# Designing an antibody Fv against an ELM2 domain-containing protein from Alkaliphilus

Target sequence (residues unprefixed): MMELQLAKNKLVADNYTCVVVSKGVVCYTSVEKGIKPLMLPLMQDKNIFSNMVLADKIIGKAAALLVIYSGITKVYADTMSSEAKKIFEKNNVHYEYQVEVPYILNRDKTSICPIEKLVEKIDSPDDAYNEIKEFLIK

Starting Fv (heavy chain H:, light chain L:, each numbered sequentially): VH: QVQLKESGPGLVAPSQSLSITCTVSGFSLTDANIHWVRQPPGKGLEWLGVIQILGDTNYNSALMSRVSISKDNSKSQVFLKMKSLQTDDTAMYYCARKQLANLRIKRKKDYWGQGTSVTVSS VL: QAVVTQESALTTSPGETVTLTCRSSTGAVGDGNYANWVQEKPDHLFTGLIGGTSKRFPGVPARFSGSLIGDKAALTITGAQTEDEAIYFCALSTRKTSVFGGGTKLTVL

Co-folded model of the target and the binder:
């Protein structure tokens, strides 16, 4: 079974928000919302997800920059932003999605997600990680 | 070199409160979750709670009305507070650095403090 | 709150394979509910052996392995040694909570 398909199937079947697969097994799952599923393990160990495969409910620009930062090589998202696609194409990350959107919105759908706004003018994966970390620690 | 060291009062009278400080070195409290665990004499381990990297706490549901965990990242200290102690709260109290349970990649070991003894007696 | 049940005591001999089990009162051990195995030796020396149900921590001897057997978590010692005489605790953990079992006293004769 392709590792990306395993990650996607686990995400959907068990209603997770984030699934990471390595070497044919599910090695991380989360039901946390937003950017926390990626950030909390990365704050512990930058290399924790290196060369692994991700399925996530929503991948915007912030998550895409964290994918590059972490060394994840293949991604699936239910919803992917146009900026995330550009980042993956530029960095040769294999990506698949169900729905493309121009923007990732907040939970109330009234404005752009605060984390997406935070990284709107950031292109460096390292800078994105640092800005998101500082935002979460406050 | 990762270390955790508990410091507590030793002896506490019944109905009083307990404060224990876990001082950590060799890592930042913004990089790891810290758990509290106790062991009554001759008995098994009881999980008390956790304080996460971002400060969120979760407690043993049987004890949550009496237990509070907080931390000071800049001082590298984690604090356990328990109120309304009784004699059955007599135990060794430990803090531990543990990786996320839902992360099945175990590249670093868990670290336990040496423990501090607390006796609740008149 | 879940109750976690372990054998109270087991006896084995050097070179034998022994399996300790860990059972939750609230359902199968599995996805979202992970076993961690901790060894206690005299003077309250605690060593983490297995996390994430099946992943050996760095430095833990290869004779220790973690698995699922039916609805239970299992710790298997393949080729037990005399220094393996200890108390073994299982903790069943979610992202938020953890519950210890009563511990299994392993005697190696």
């Amino acid at each position: 079974m392709m590792e990306l398909q395993l990650a996607k199937n686990k995400l959907v079947a068990d209603n997770y928000t984030c699934v990471v697969v390595s070497k044919g097994v599910v090695c991380y799952t989360s039901v946390e919302k937003g950017i926390k599923p990626l950030m909390l393990p990365l704050m512990q160990d930058k290399n924790i997800f290196s060369n692994m495969v991700l399925a996530d409910k929503i991948i915007g620009k912030a998550a895409a920059l964290l994918v590059i930062y972490s060394g994840i090589t293949k991604v699936y998202a239910d919803t992917m932003s146009s900026e995330a696609k550009k980042i993956f194409e530029k960095n040769n990350v294999h990506y698949e999605y169900q729905v493309e959107v121009p923007y990732i919105l907040n939970r109330d759908k009234t404005s752009i997600c605060p984390i997406e706004k935070l990284v709107e003018k950031i292109d460096s994966p390292d800078d994105a990680y640092n800005e998101i970390k500082e935002f979460l620690i406050k | 070199q990762v270390q955790l060291k508990e410091s507590g009062p030793g002896l506490v009278a019944p109905s009083q409160s307990l404060s224990i400080t876990c001082t950590v070195s060799g890592f930042s409290l913004t990089d790891a979750n810290i758990h509290w665990v106790r062991q009554p004499p001759g008995k098994g381990l009881e999980w008390l709670g956790v304080i996460q990297i971002l400060g969120d706490t979760n407690y043993n549901s049987a004890l949550m009305s009496r237990v509070s965990i907080s931390k000071d990242n800049s001082k590298s200290q984690v604090f356990l507070k328990m109120k309304s102690l009784q004699t059955d709260d007599t135990a060794m109290y430990y803090c531990a650095r543990k990786q996320l349970a839902n992360l099945r990649i175990k590249r670093k070991k868990d670290y336990w403090g040496q423990g501090t003894s607390v006796t609740v007696s008149s | 709150q879940a109750v976690v049940t372990q054998e109270s005591a087991l006896t084995t001999s050097p070179g034998e394979t022994v399996t300790l089990t860990c059972r939750s009162s609230t359902g199968a051990v599995g996805d979202g509910n992970y076993a961690n195995w901790v060894q206690e030796k005299p003077d309250h020396l605690f060593t983490g052996l297995i996390g994430g149900t099946s992943k050996r921590f760095p430095g833990v001897p290869a004779r220790f392995s973690g698995s699922l057997i039916g609805d239970k978590a299992a710790l298997t010692i393949t080729g037990a040694q005399t220094e393996d005489e200890a108390i073994y605790f299982c903790a069943l953990s979610t992202r938020k909570t953890s519950v210890f079992g009563g511990g299994t006293k392993l005697t190696v004769l």

Every structure and binding effect described here is predicted by computation, and none has been measured in a laboratory.

## Trial 1. L:R95E

In CDR-L3, L:R95 lies against the target's E32 and forms a salt bridge with it. What happens when glutamate reverses its charge?

Prediction: The modelled interface improves, and this design becomes the template for further substitutions. L:E95 rests against S30, hydrogen bonding to it and to the V31 backbone. These bonds apparently outweigh both the lost salt bridge and the like charge of nearby E32.

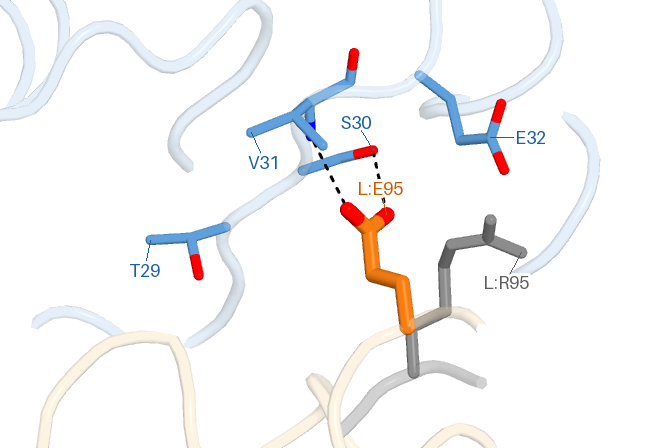
L:R95E, with the old side chain in gray, the new one in orange, and target residues T29, S30, V31 and E32 in blue. In every panel, a dashed line is a polar contact in that particular model; the text goes by what most predictions agree on, which may be fewer bonds.

## Trial 2. H:T30I

H:T30 in CDR-H1 touches I137, on a target helix. How does the more hydrophobic isoleucine fare here?

Prediction: The substitution is predicted to be harmless but offers no gain, so the template stays. Isoleucine meets the same I137 and finds no additional partner.

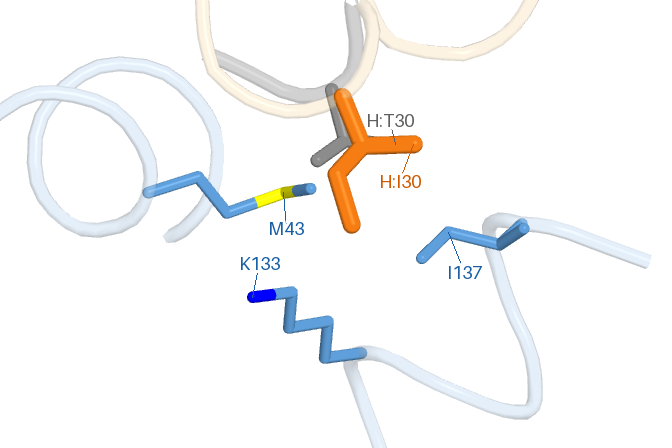
H:T30I with target residues M43, K133 and I137.

## Trial 3. H:I53Q

H:I53 in CDR-H2 sits against the helical residues M43 and Q44. What follows when polar glutamine takes its place?

Prediction: The predicted effect is positive, and H:Q53 joins the template. Glutamine contacts L40 and Q44, hydrogen bonding to the L40 backbone and to Q44. Elsewhere, H:D31 gains a salt bridge with K133. The amide probably suits this helix because it satisfies polar groups that isoleucine cannot.

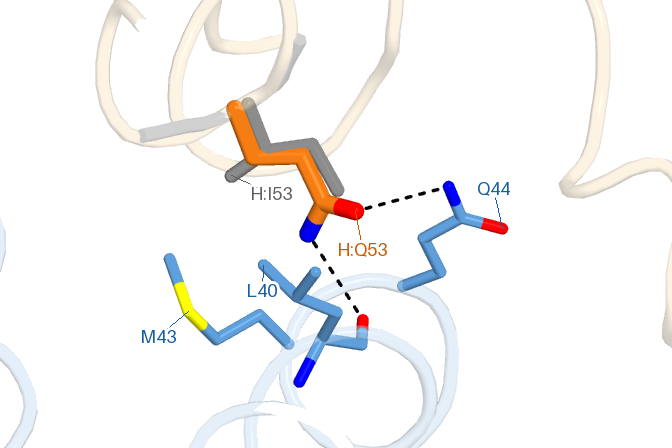
H:I53Q with target residues L40, M43 and Q44.

## Trial 4. H:T30E

The template still has H:T30 against I137. Does the negative charge of glutamate make a difference?

Prediction: The modelled interface holds level, and threonine stays. H:E30 keeps the I137 contact, which H:L54 now shares. The carboxylate forms no salt bridge, which may be why it adds nothing.

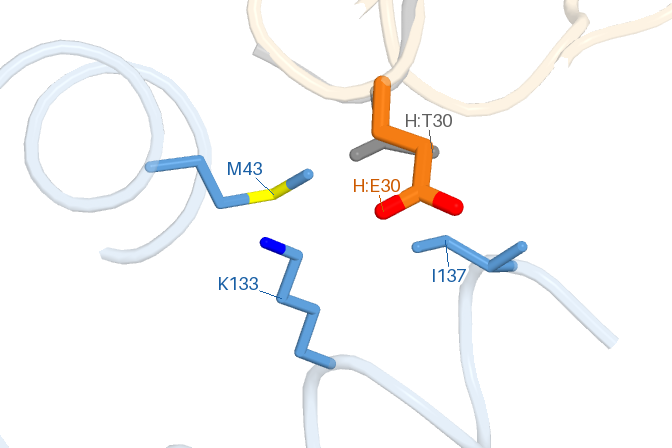
H:T30E beside target residues M43, K133 and I137.

## Trial 5. H:Q99Y

In the template, H:Q99 of CDR-H3 only grazes Q44. What does a large aromatic tyrosine do here?

Prediction: The predicted effect is neutral, leaving the template unchanged. Tyrosine brushes Q44, D45 and I48, while H:L100 loses contact with L40. The ring seems to find no surface to settle on.

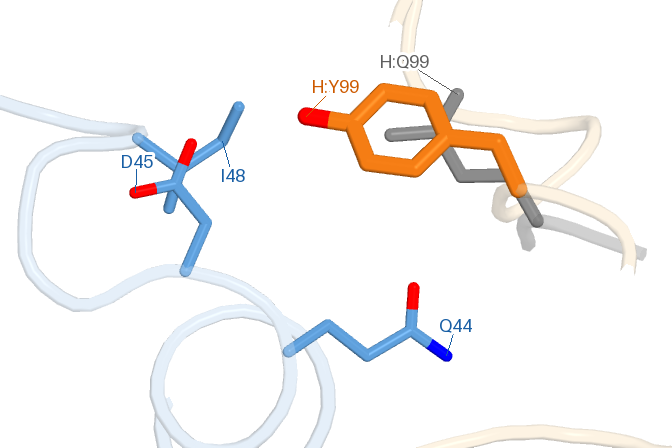
H:Q99Y with target residues Q44, D45 and I48.

## Trial 6. H:Q99P

Proline restricts the backbone and cannot donate a hydrogen bond. What if it replaces H:Q99, at the fringe of Q44?

Prediction: Proline is predicted neither to boost nor to diminish binding, and it is not kept. It has no lasting target contact; H:L100 leaves L40 and H:L54 reaches I137. Tolerance of such different residues suggests that this side chain contributes little.

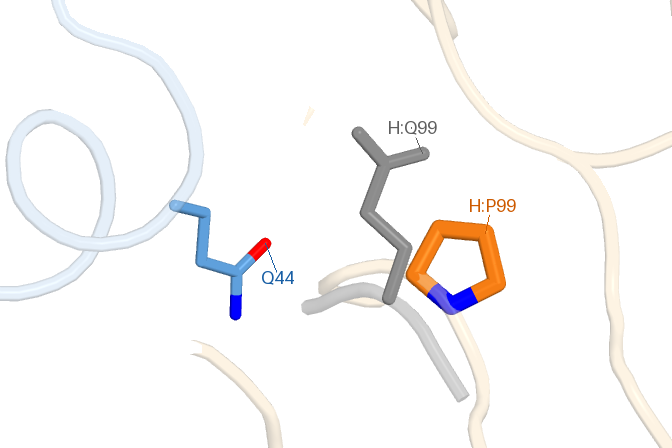
H:Q99P with target residue Q44.

## Trial 7. L:G32V

L:G32 in CDR-L1 makes glancing contact with Y16, in a target loop. What comes of adding valine's branched side chain?

Prediction: Modelled binding is about the same, so glycine remains. Valine also just skims Y16. Neighbouring L:D31 stops packing against Y16 and hydrogen bonds to it through its own backbone instead, while H:L54 picks up I137. Contacts appear to be rearranged without net benefit.

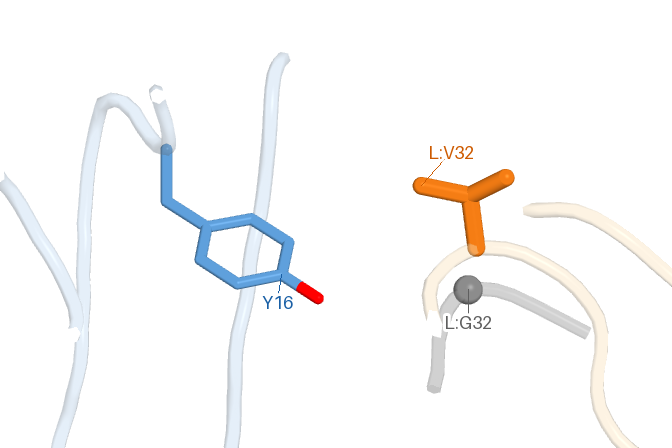
L:G32V with target residue Y16.

## Trial 8. H:D31W, H:L54Y and L:E95I

H:D31 in CDR-H1 pairs with K133, and H:L54 in CDR-H2 nestles among K36, L40, M43 and L136. L:E95 hydrogen bonds to S30 and the V31 backbone. How do tryptophan, tyrosine and isoleucine, respectively, fare together?

Prediction: The combination is predicted to destabilize the complex severely and is dropped. No reliable binding arrangement emerges, so there are no new contacts to interpret. Lost polar bonds and added bulk are both plausible causes, but this trial cannot separate them.

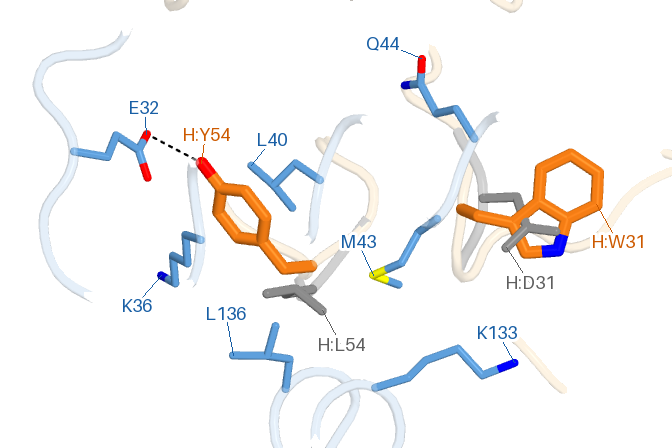
H:L54Y and H:D31W with target residues E32, K36, L40, M43, Q44, K133 and L136.

## Trial 9. H:A32V

H:A32 in CDR-H1 lies just within reach of Q44. Does enlarging it to valine matter?

Prediction: The substitution is predicted to be harmless, with no advantage, and the template keeps alanine. Valine makes no consistent target contact. H:Q53 lets go of Q44, and the salt bridge from H:D31 to K133 disappears, suggesting that neither interaction is indispensable.

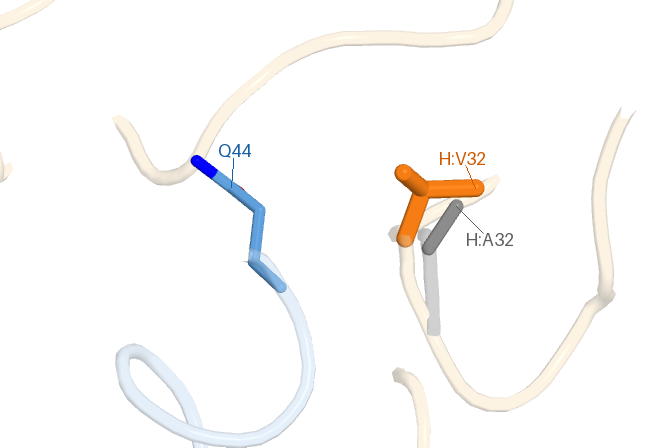
H:A32V with target residue Q44.

## Trial 10. H:N102Y

H:N102 in CDR-H3 meets a target strand, touching Y28 and hydrogen bonding to the T29 backbone. What is the effect of tyrosine here?

Prediction: The modelled interface deteriorates, so asparagine stays. Tyrosine still touches Y28 but lacks the backbone bond. Other contacts also lapse: H:L100 with L40, H:I105 with M52, and H:K106 with the N47 backbone. A short amide probably fits the strand's backbone in a way the long ring cannot.

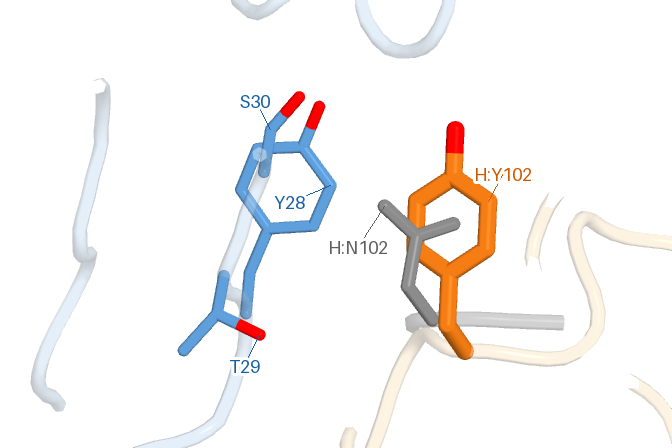
H:N102Y with target residues Y28, T29 and S30.

## Trial 11. H:N58H, H:L103F and L:K96H

H:N58 in CDR-H2 has no regular target partner, H:L103 in CDR-H3 rests on Y28 and I48, and L:K96 in CDR-L3 forms a salt bridge with E32. What happens with phenylalanine at H:103 and histidine at the other two?

Prediction: Together they are predicted to boost binding, and all three enter the template. H:F103 spreads across C27, Y28, I48, F49 and M52. L:H96 hydrogen bonds to E32, while H:H58 remains unengaged.

Elsewhere, H:R107 gains a salt bridge with D45 and replaces H:K106 in bonding to the N47 backbone. H:L54 reaches I137, whereas H:L100 loses L40 and H:I105 loses M52. Fuller coverage of a hydrophobic patch by the phenyl ring is one plausible explanation, but no substitution is tested alone, so the credit belongs to the set.

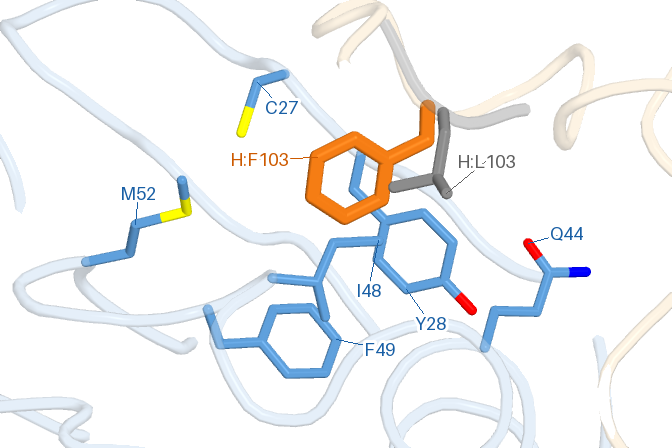
H:L103F with target residues C27, Y28, Q44, I48, F49 and M52.

## Trial 12. H:I105M, L:D31T and L:E95D

H:I105 in CDR-H3 touches C27. L:D31 in CDR-L1, although near D14, pairs with K10 and hydrogen bonds to Y16. L:E95 bonds to S30 and the V31 backbone. What follows from methionine, threonine and aspartate, respectively?

Prediction: The predicted effect is strongly negative, and the template stands. H:M105 still touches C27, but L:T31 and L:D95 both disengage. H:L54 loses M43, H:F103 loses C27, and H:D56 loses its salt bridge with K36, though H:K108 gains contact with D45. Threonine lacks the charge to pair with K10, and aspartate may be too short to reach S30 and V31. Each substitution's share remains unknown.

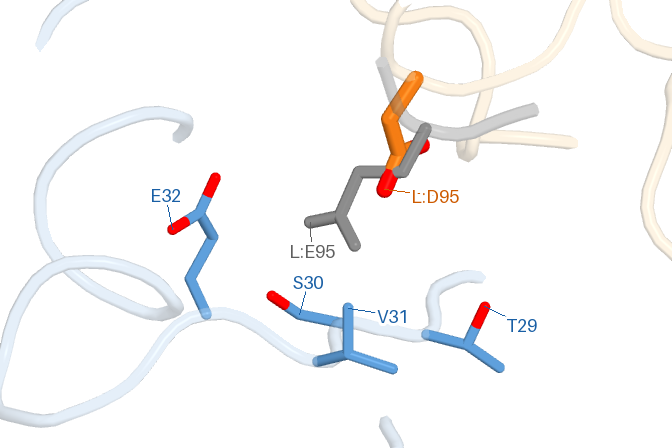
L:E95D with target residues T29, S30, V31 and E32.

## Trial 13. H:D31S

H:D31 forms a salt bridge with K133 on a target helix. How does small, uncharged serine compare?

Prediction: Serine is predicted to diminish binding and is not adopted. The bridge is gone, and H:S31 only brushes M43 and Q44. Since trial 9 loses this bridge without penalty, the cost may come from removing the negative charge itself.

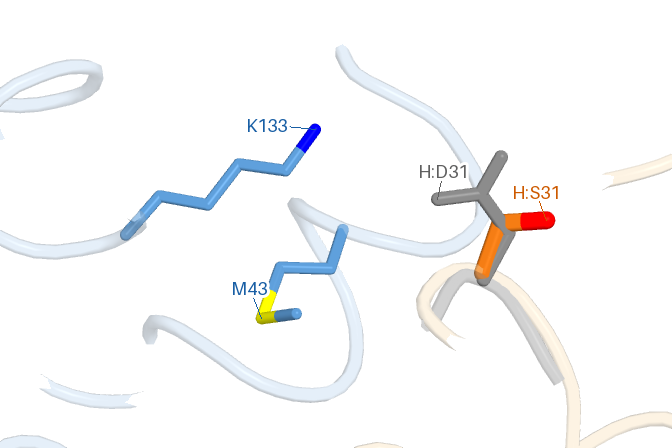
H:D31S with target residues M43 and K133.

## Trial 14. H:D31E

Glutamate carries the same charge on a longer side chain. What if it replaces H:D31 opposite K133?

Prediction: The predicted effect is neutral, so aspartate stays. Like serine, H:E31 lacks the bridge and merely grazes M43 and Q44; H:F103 also gains contact with P41. The contrast with serine suggests that negative charge near K133 is useful even without direct pairing.

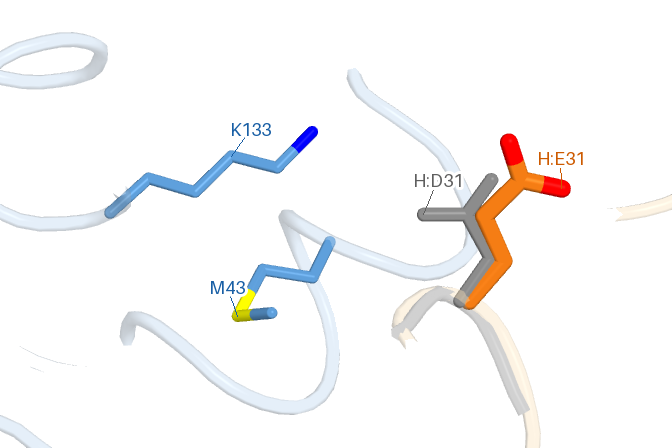
H:D31E with target residues M43 and K133.

## Trial 15. H:L54Y

H:L54 now sits among the helical residues K36, L40, M43, L136 and I137. What does tyrosine do here on its own?

Prediction: It is predicted to be very harmful, and leucine is retained. Tyrosine touches the same residues, while H:Q53 gains packing against M43 and L:D31 against Y16, so the contacts do not explain the drop. Its rigid ring or polar hydroxyl may fit this largely hydrophobic site poorly, which could also contribute to the outcome of trial 8.

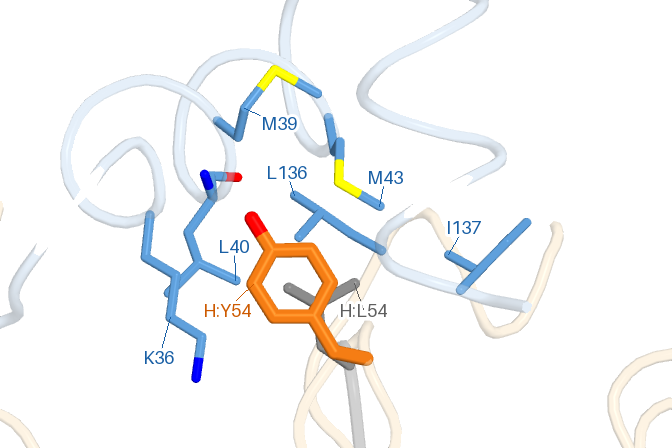
H:L54Y with target residues K36, M39, L40, M43, L136 and I137.

## The final design

The best design is the template from trial 11, carrying H:I53Q, H:N58H, H:L103F, L:R95E and L:K96H. It is predicted to bind far better than the starting Fv, and its interface is modelled with confidence.

Final sequence: VH: QVQLKESGPGLVAPSQSLSITCTVSGFSLTDANIHWVRQPPGKGLEWLGVIQQLGDTHYNSALMSRVSISKDNSKSQVFLKMKSLQTDDTAMYYCARKQLANFRIKRKKDYWGQGTSVTVSS VL: QAVVTQESALTTSPGETVTLTCRSSTGAVGDGNYANWVQEKPDHLFTGLIGGTSKRFPGVPARFSGSLIGDKAALTITGAQTEDEAIYFCALSTEHTSVFGGGTKLTVL

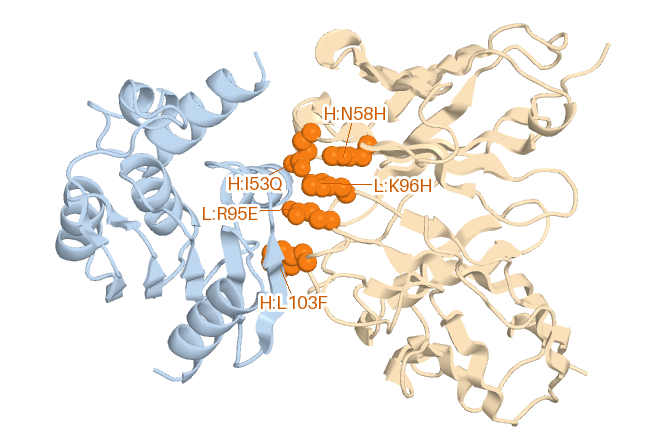
The whole final complex, with the target in pale blue, the binder in pale orange, and side chains that differ from the start as orange spheres.

## What this target wants from a binder

The predictions favor hydrophobic side chains at two sites: leucine at H:54, against the helices around L40 and L136, and phenylalanine at H:103, amid Y28, I48 and F49. The phenylalanine is supported only in combination with H:H58 and L:H96.

Around these sites, they favor polar groups that reach the target's backbone: glutamine at H:53 for L40, asparagine at H:102 for T29, and glutamate at L:95 for V31. They also favor an acidic residue at H:31, near K133, and, less certainly, aspartate at L:31, facing K10 and Y16.

The substitutions tried at H:30, H:32, H:99 and L:32 make little modelled difference. The predictions argue against tyrosine at H:54 or H:102, serine at H:31, and combinations that strip the polar contacts from L:31 and L:95.